Biochemist: How does the starting nanobody sit on its target, glutaredoxin-C2 from Arabidopsis thaliana?

The target is: MAMQKAKEIVNSESVVVFSKTYCPYCVRVKELLQQLGAKFKAVELDTESDGSQIQSGLAEWTGQRTVPNVFIGGNHIGGCDATSNLHKDGKLVPLLTEAGAIAGKTATTSA

The starting design is: EVQLVESGGGLVKPGGSLRLSCAASGFTLESYSLAWFRQAPGKEREFVSAIIRVGVTFYARSVKGRFTISRDNAKNSLYLQMNSLRAEDTAVYYCAAIRKLKYLPDYSNYDYWGQGTLVTVSS

In silico complex, binder last:
């Protein structure tokens, strides 16, 4: 149901940010990803007709009801603090690269 | 020749701690994302924790705050520190390795598996 829909969205994109348009932490996370050159999909739960059901499904699935709710490579990262801490630790860019979200980085496709 | 061997399982009382180890041979663990799964009798293999190649860690909700995954590249080994153990943590614990980043809780994504080590939490 809503949890399955959330999983499908997450699996279809390298990076997904579940967000609300008015949320300052959501804006901060999206700006960070943009500054790093990352390709991501933002799902604005406050504008989706089933946004509250999706948010409840995320809470059931991950234990996190809050936004921003960030997924990279299909895996649950957390919110603004979690994402920012990865960047501070020098791990966010390598993770985004491994998920295929950063364009123009050295992505080796050779055998 | 790729081999993963778990150790450190045993019997422990509720509230106790255990540290599991997984030693690799035939390949370098540093190049892989690594995970622990567990399987209780009559149940499907369940995700416990993962550490991806770049060092980011993931935990199942049921173990977050109690278990800590780590690796030691010099010893080519993966570890799971299990604290505050509960009866429901009783299972055979498996280490697993995957080369490419995929959805980590899906056990069908993993290329290599260990034989498992039994953890029993009981009075």
């Amino acid at each position: 149901m809503a949890m399955q829909k959330a999983k499908e969205i997450v699996n279809s994109e390298s990076v997904v940010v579940f967000s609300k348009t008015y949320c300052p932490y959501c804006v901060r996370v999206k700006e960070l990803l943009q500054q790093l050159g990352a390709k991501f999909k933002a799902v604005e739960l406050d504008t989706e007709s089933d946004g509250s059901q999706i948010q409840s499904g995320l809470a059931e699935w991950t234990g996190q009801r809050t936004v921003p709710n960030v997924f990279i490579g299909g895996n649950h990262i957390g919110g603004c603090d979690a994402t920012s801490n990865l960047h501070k630790d020098g791990k966010l860019v390598p993770l985004l690269t491994e998920a295929g979200a950063i364009a123009g980085k050295t992505a080796t496709t050779s055998a | 020749e790729v081999q993963l061997v778990e150790s450190g399982g045993g019997l422990v009382k509720p509230g106790g701690s255990l540290r599991l180890s997984c030693a690799a041979s035939g390949f370098t663990l540093e190049s892989y994302s690594l995970a622990w799964f567990r399987q209780a009798p009559g149940k499907e293999r369940e995700f416990v924790s993962a550490i991806i190649r770049v060092g980011v860690t993931f935990y199942a909700r049921s173990v977050k705050g109690r278990f800590t995954i780590s690796r030691d590249n010099a010893k080519n080994s993966l570890y799971l520190q299990m604290n505050s153990l509960r009866a429901e943590d009783t299972a055979v614990y498996y280490c697993a390795a995957i080369r490419k980043l995929k959805y980590l809780p899906d056990y069908s994504n993993y290329d290599y598996w260990g034989q498992g080590t039994l953890v029993t939490v009981s009075s």

Structural biologist: With each chain numbered sequentially, the binder's CDR2 loop covers a helical patch containing target Leu86, Lys91, Pro94, Leu95 and Glu98. CDR3 hydrogen-bonds through its backbone to Asn75 on a target strand, and framework Arg61 reaches target Glu60. All structures and binding effects here are computed, and would take experiments to confirm. Each step is compared with the template, the best design so far.

Biochemist: What does Lys102His in CDR3 do?

Structural biologist: The backbone of Lys102 hydrogen-bonds to target Asn75. With histidine, predicted binding is reduced, so lysine stays. That bond survives, but binder Arg61 loses its contacts with target Glu60 and Thr62, which suggests a shift in how the nanobody sits.

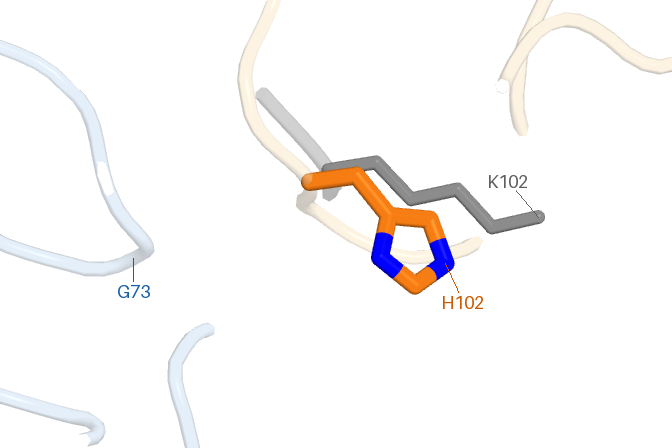
Lys102His near target Gly73, with the old side chain gray, the new one orange and target residues blue. Each close-up shows one of several predicted models, with close polar atoms joined by dashes; the text goes by what most predictions agree on, which may be fewer bonds.

Biochemist: What about Val56Ile/Arg99Glu/Lys102Tyr/Pro105Lys?

Structural biologist: Val56 in CDR2 rests against target Leu86 and Lys91. In CDR3, Lys102 bonds to target Asn75, Pro105 grazes it, and Arg99 has no regular partner. The variant ranks far lower and is dropped. It cannot be placed reliably on the target, and no single swap can be blamed.

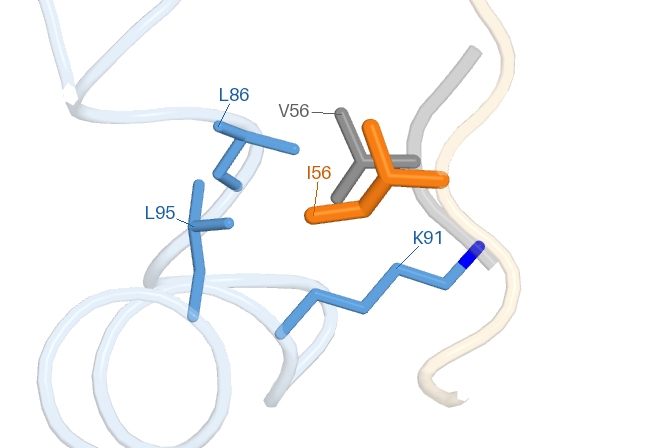
Val56Ile beside target Leu86, Lys91 and Leu95.

Biochemist: And Ile52Val in CDR2?

Structural biologist: Ile52 leans on target Leu95. Predicted binding is improved, and this becomes the template. Valine, one carbon smaller, only brushes that leucine, so added contact is not the explanation. Perhaps less bulk lets the surrounding loop settle more comfortably.

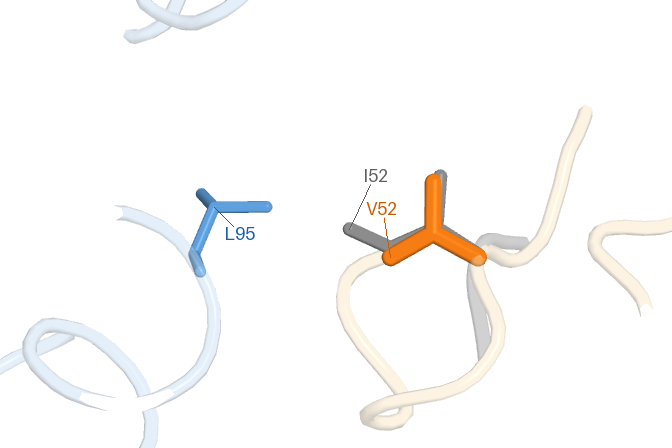
Ile52Val next to target Leu95.

Biochemist: How does Val54Ala fare?

Structural biologist: Val54 in CDR2 lies against target Pro94 and Leu95. This step probably ranks lower, so the template stands. Alanine keeps both contacts, while binder Gly55 gains a backbone hydrogen bond to target Lys91 and binder Arg61 meets target Gly63. Those contacts do not explain a decline.

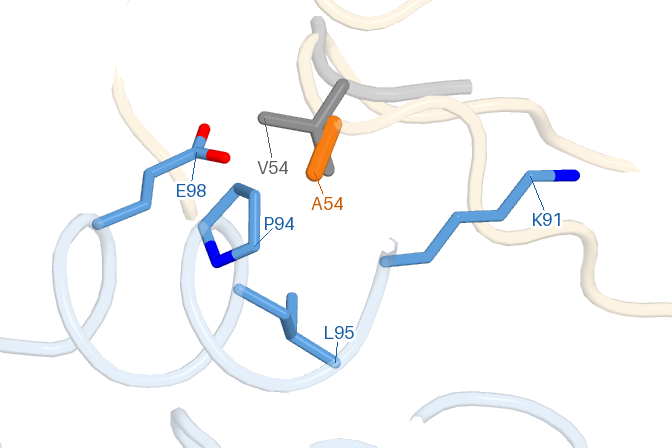
Val54Ala with target Lys91, Pro94, Leu95 and Glu98.

Biochemist: What happens with Tyr103Ile/Pro105Gln in CDR3?

Structural biologist: Tyr103 lies against target Trp61 and hydrogen-bonds to it, while Pro105 skims target Asn75. Predicted binding is essentially unchanged, and the pair is not adopted. Ile103 contacts target Asn11 and Gly74 instead, and Gln105 lightly meets target Trp61 and Asn75. Elsewhere, gains such as binder Arg53 against target Glu98 may offset binder Val54 leaving target Leu95.

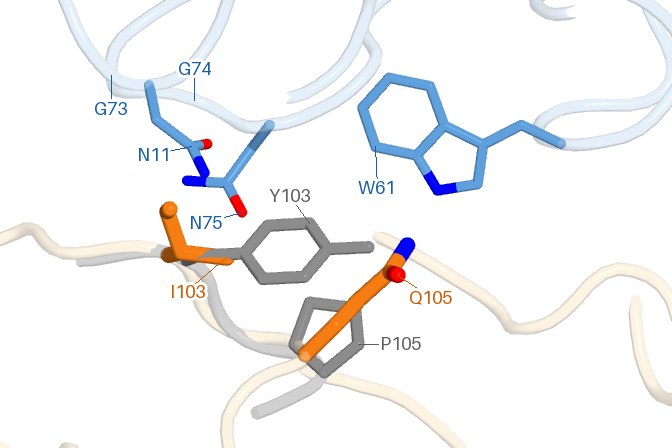
Tyr103Ile/Pro105Gln among target Asn11, Trp61, Gly73, Gly74 and Asn75.

Biochemist: And Leu34Thr/Val52Ile/Ile98Ala/Lys102Tyr?

Structural biologist: Leu34 in CDR1 and Ile98 in CDR3 make no lasting target contact. Val52 brushes target Leu95, and Lys102 bonds to target Asn75. By the model, this variant is far less likely to bind, and it is discarded. No dependable arrangement emerges. Shrinking two hydrophobic residues might undermine the loops, but the swaps cannot be separated.

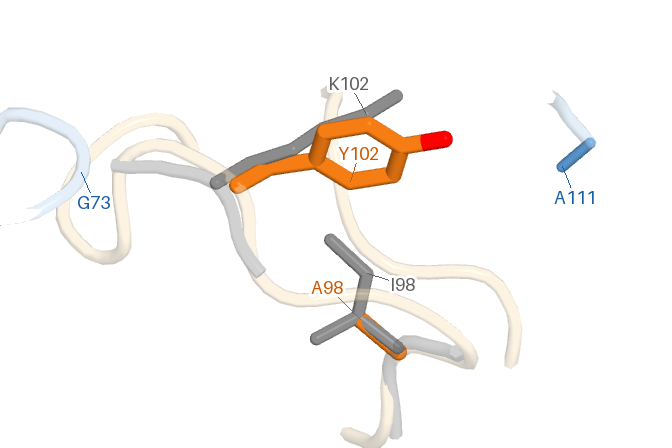
Lys102Tyr and Ile98Ala with target Gly73 and Ala111.

Biochemist: What does Tyr103Asp do?

Structural biologist: It replaces the ring that touches and hydrogen-bonds to target Trp61. Predicted binding is much weaker, so the template holds. Asp103 forms a backbone-to-backbone hydrogen bond with target Gly73, but binder Lys102 loses its bond to target Asn75, and binder Val54 leaves target Leu95. A short, charged side chain is costly to shield from water and probably suits this spot poorly.

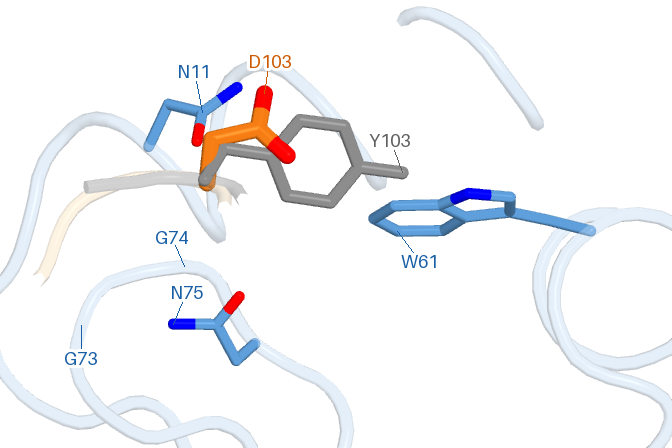
Tyr103Asp amid target Asn11, Trp61, Gly73, Gly74 and Asn75.

Biochemist: How about Val52Tyr/Arg53Lys/Val56Leu/Leu101Tyr?

Structural biologist: All four face the helical patch. Val52 and Arg53 graze target Leu95 and Glu98 respectively, Val56 meets target Leu86 and Lys91, and Leu101 in CDR3 covers target Glu98 and Ala99. The combination ranks far lower and is set aside. Its placement is uncertain, though three enlarged side chains could plausibly crowd the patch.

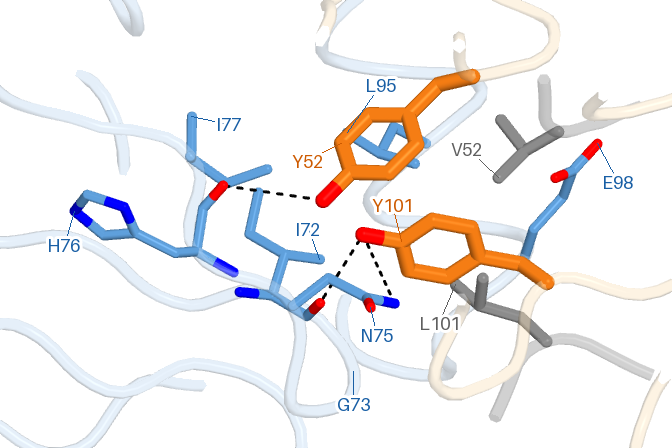
Leu101Tyr and Val52Tyr with target residues including Asn75, Ile77, Leu95 and Glu98.

Biochemist: What comes of Val54Ala/Tyr103Ile?

Structural biologist: Val54 sits on target Pro94 and Leu95, and Tyr103 on target Trp61. Predicted binding is stronger, and both swaps enter the template. Ala54 keeps its partners, Ile103 moves to target Asn11 and Gly74, and binder Arg53 and Arg61 settle against target Glu98 and Gly63 respectively. Alanine alone is probably unfavorable and Ile103 with Gln105 is neutral, so the benefit may depend on the two loops adjusting together.

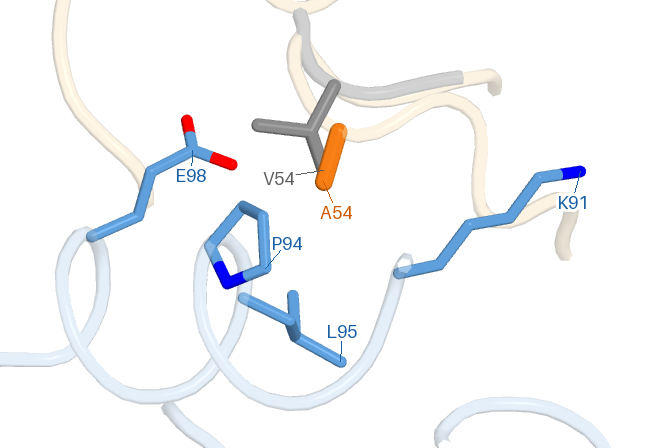
Val54Ala facing target Lys91, Pro94, Leu95 and Glu98.

Biochemist: And Ser33Arg/Val52Ile/Leu101Gly/Ile103Tyr?

Structural biologist: Ser33 in CDR1 just reaches target Glu98, and Val52 skims target Leu95 and Glu98. Leu101 covers target Glu98 and Ala99, while Ile103 meets target Asn11 and Gly74. Predicted binding is greatly reduced, and nothing carries forward. The modelled complex is too uncertain to read. Glycine removes a contacting side chain and may loosen CDR3, but any of these swaps could contribute.

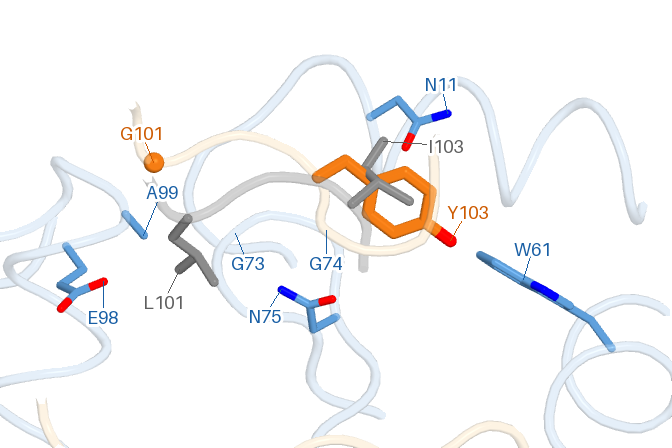
Ile103Tyr and Leu101Gly with target residues including Asn11, Trp61, Glu98 and Ala99.

Biochemist: What about Glu30Ser/Lys100Arg/Pro105Gln/Tyr107Lys?

Structural biologist: Pro105 grazes target Asn75, whereas Glu30 in CDR1 and Lys100 and Tyr107 in CDR3 have no consistent target partner. This step ranks higher and becomes the template. Gln105 lightly touches target Trp61, and the others still lack partners. The contacts do not account for the gain, which might reflect loop shape or a more positive charge.

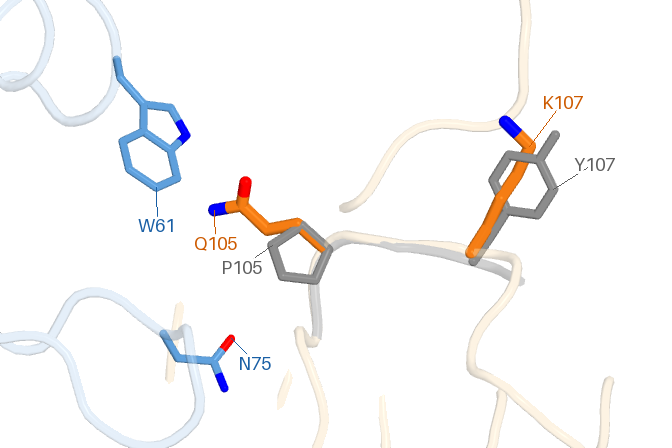
Pro105Gln and Tyr107Lys with target Trp61 and Asn75.

Biochemist: How does Ile103Leu fare?

Structural biologist: Ile103 nestles against target Asn11 and Gly74. With leucine, predicted binding is far weaker, so isoleucine stays. Leu103 keeps target Gly74 and bonds backbone to backbone with target Gly73, but loses Asn11. Despite some new contacts elsewhere, binder Arg53 and Ala54 come away from the target helix. Leucine branches farther from the backbone, and that difference in shape may tilt the whole binder.

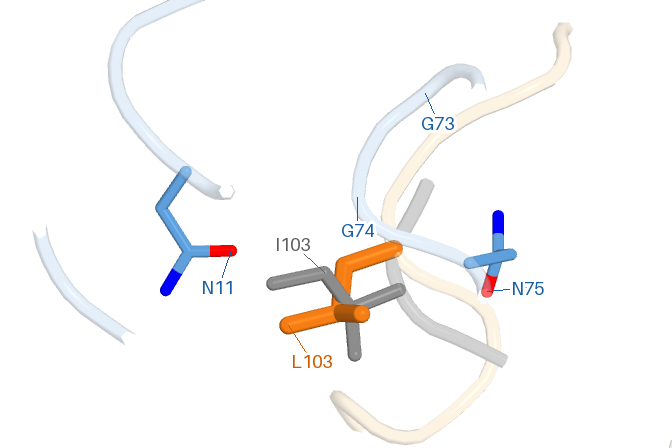
Ile103Leu beside target Asn11, Gly73, Gly74 and Asn75.

Biochemist: And Arg100Val?

Structural biologist: Arg100 has no persistent contact with the target. Predicted binding is about the same, and the template keeps arginine. Valine finds no partner either, although the backbones of binder Arg53 and Ala54 gain hydrogen bonds to target Glu98, and binder Arg61 leaves target Gly63. The position seems tolerant, probably because it contributes little to the interface.

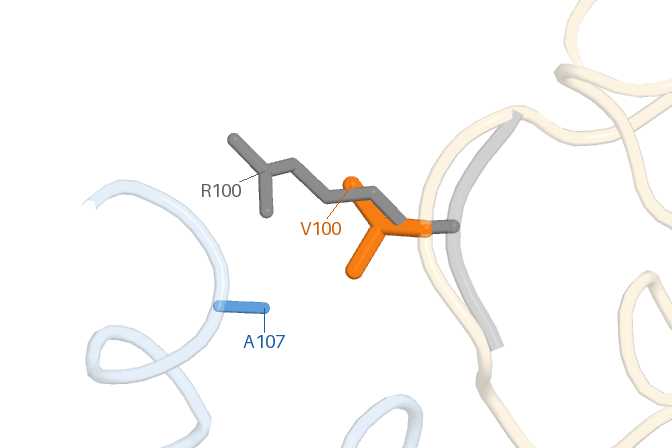
Arg100Val with target Ala107.

Biochemist: What does Arg53Asn/Ala54Trp do?

Structural biologist: Arg53 lies along target Glu98, and Ala54 against target Pro94 and Leu95. The model makes this pair much less likely to bind, so it is dropped. There is no trustworthy placement to inspect. Tryptophan may be too large to fit against the helix, although this step does not isolate it.

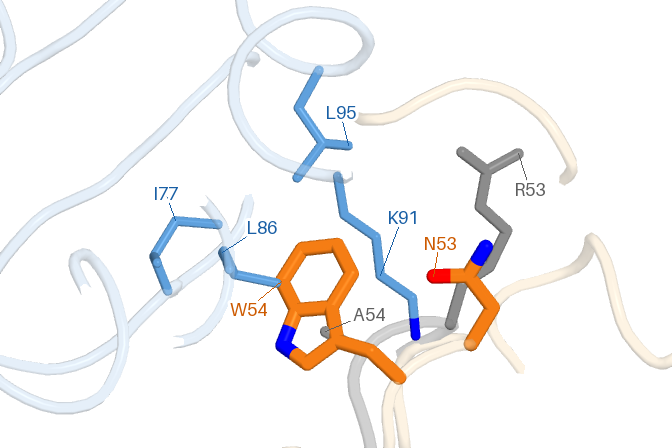
Arg53Asn/Ala54Trp near target Ile77, Leu86, Lys91 and Leu95, with the old binder laid onto the new pose.

Biochemist: What about Leu101Met?

Structural biologist: Leu101 rests on target Glu98 and Ala99. Methionine ranks lower, and leucine remains. The longer side chain also reaches target Ile72 and Leu95, and CDR2 gains contacts with target Glu98. However, binder Gly55 loses its bond to target Lys91, and binder Arg61 leaves target Gly63. Those losses, or the cost of ordering a flexible methionine, may outweigh the additions.

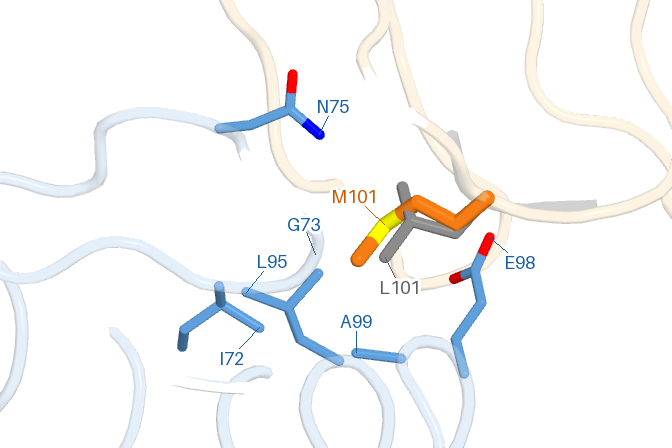
Leu101Met with target residues including Ile72, Leu95, Glu98 and Ala99.

Biochemist: And Leu34Met?

Structural biologist: Leu34 in CDR1 does not steadily engage the target. Predicted binding is slightly improved, and the swap joins the template. Methionine makes no regular target contact either, so the interface offers no explanation. A subtle change in packing beneath the loops is possible.

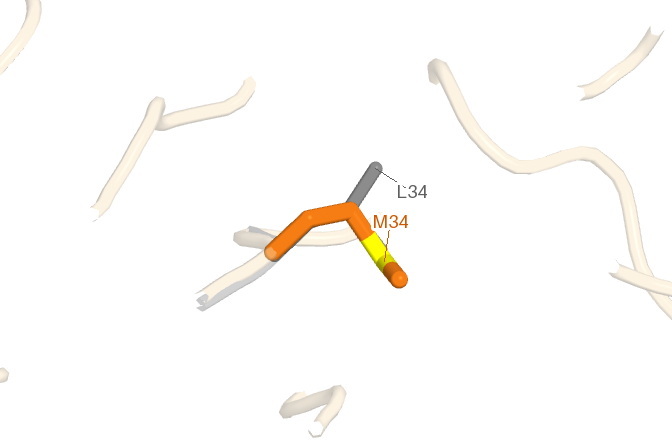
Leu34Met, with no target residue close enough to be drawn.

Biochemist: How does Arg53Asn/Gly55Glu fare?

Structural biologist: In CDR2, Arg53 contacts target Glu98, and the Gly55 backbone bonds to target Lys91. Predicted binding is weaker, so the template stands. Both interactions persist, and binder Asn53 and Ala54 add backbone bonds to target Glu98, leaving the decline unexplained by contacts. Removing a positive charge and adding a negative one near that glutamate may be unfavorable, or the turn may prefer glycine.

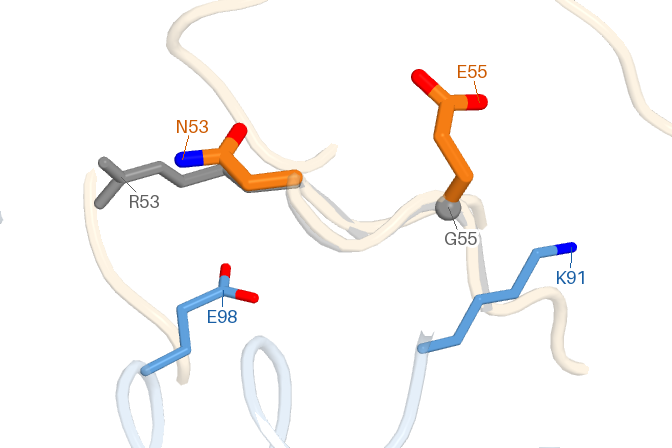
Arg53Asn/Gly55Glu beside target Lys91 and Glu98.

Biochemist: Which design is best overall?

Structural biologist: It carries Glu30Ser/Leu34Met/Ile52Val/Val54Ala/Lys100Arg/Tyr103Ile/Pro105Gln/Tyr107Lys, ranks far higher than the start, and has a confidently predicted interface.

Its sequence is: EVQLVESGGGLVKPGGSLRLSCAASGFTLSSYSMAWFRQAPGKEREFVSAIVRAGVTFYARSVKGRFTISRDNAKNSLYLQMNSLRAEDTAVYYCAAIRRLKILQDKSNYDYWGQGTLVTVSS

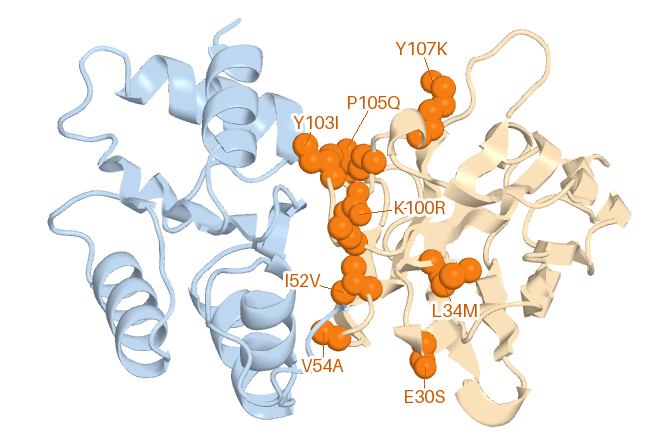
The final complex, with the target pale blue, the binder pale orange and side chains that differ from the start as orange spheres.

Biochemist: So what does this target want from a binder?

Structural biologist: The predictions favor compact CDR2 side chains against the helical patch: binder Ala54 on target Pro94 and Leu95, Val56 on target Leu86, Lys91 and Leu95, and valine over isoleucine at binder position 52. The binder's Gly55 backbone bonds to target Lys91, while its positive Arg53 and hydrophobic Leu101 meet target Glu98.

Along the strand, binder Lys102 and Leu104 make backbone bonds to target Asn75, and the binder's aromatic Phe58 covers target Asn75 and Ile77. Framework Arg61 holds the backbone of target Glu60. Of these, only Lys102 is ever swapped, so the others' preferences are unknown. Alongside Ala54, binder position 103 favors isoleucine, fitted against target Asn11 and Gly74.

In the binder, the predictions argue against aspartate or leucine at 103, histidine at 102 and methionine at 101. Bulkier or more negative CDR2 residues also look unfavorable, though that evidence comes from combined swaps. Keeping both loops seated appears to matter more than adding contacts.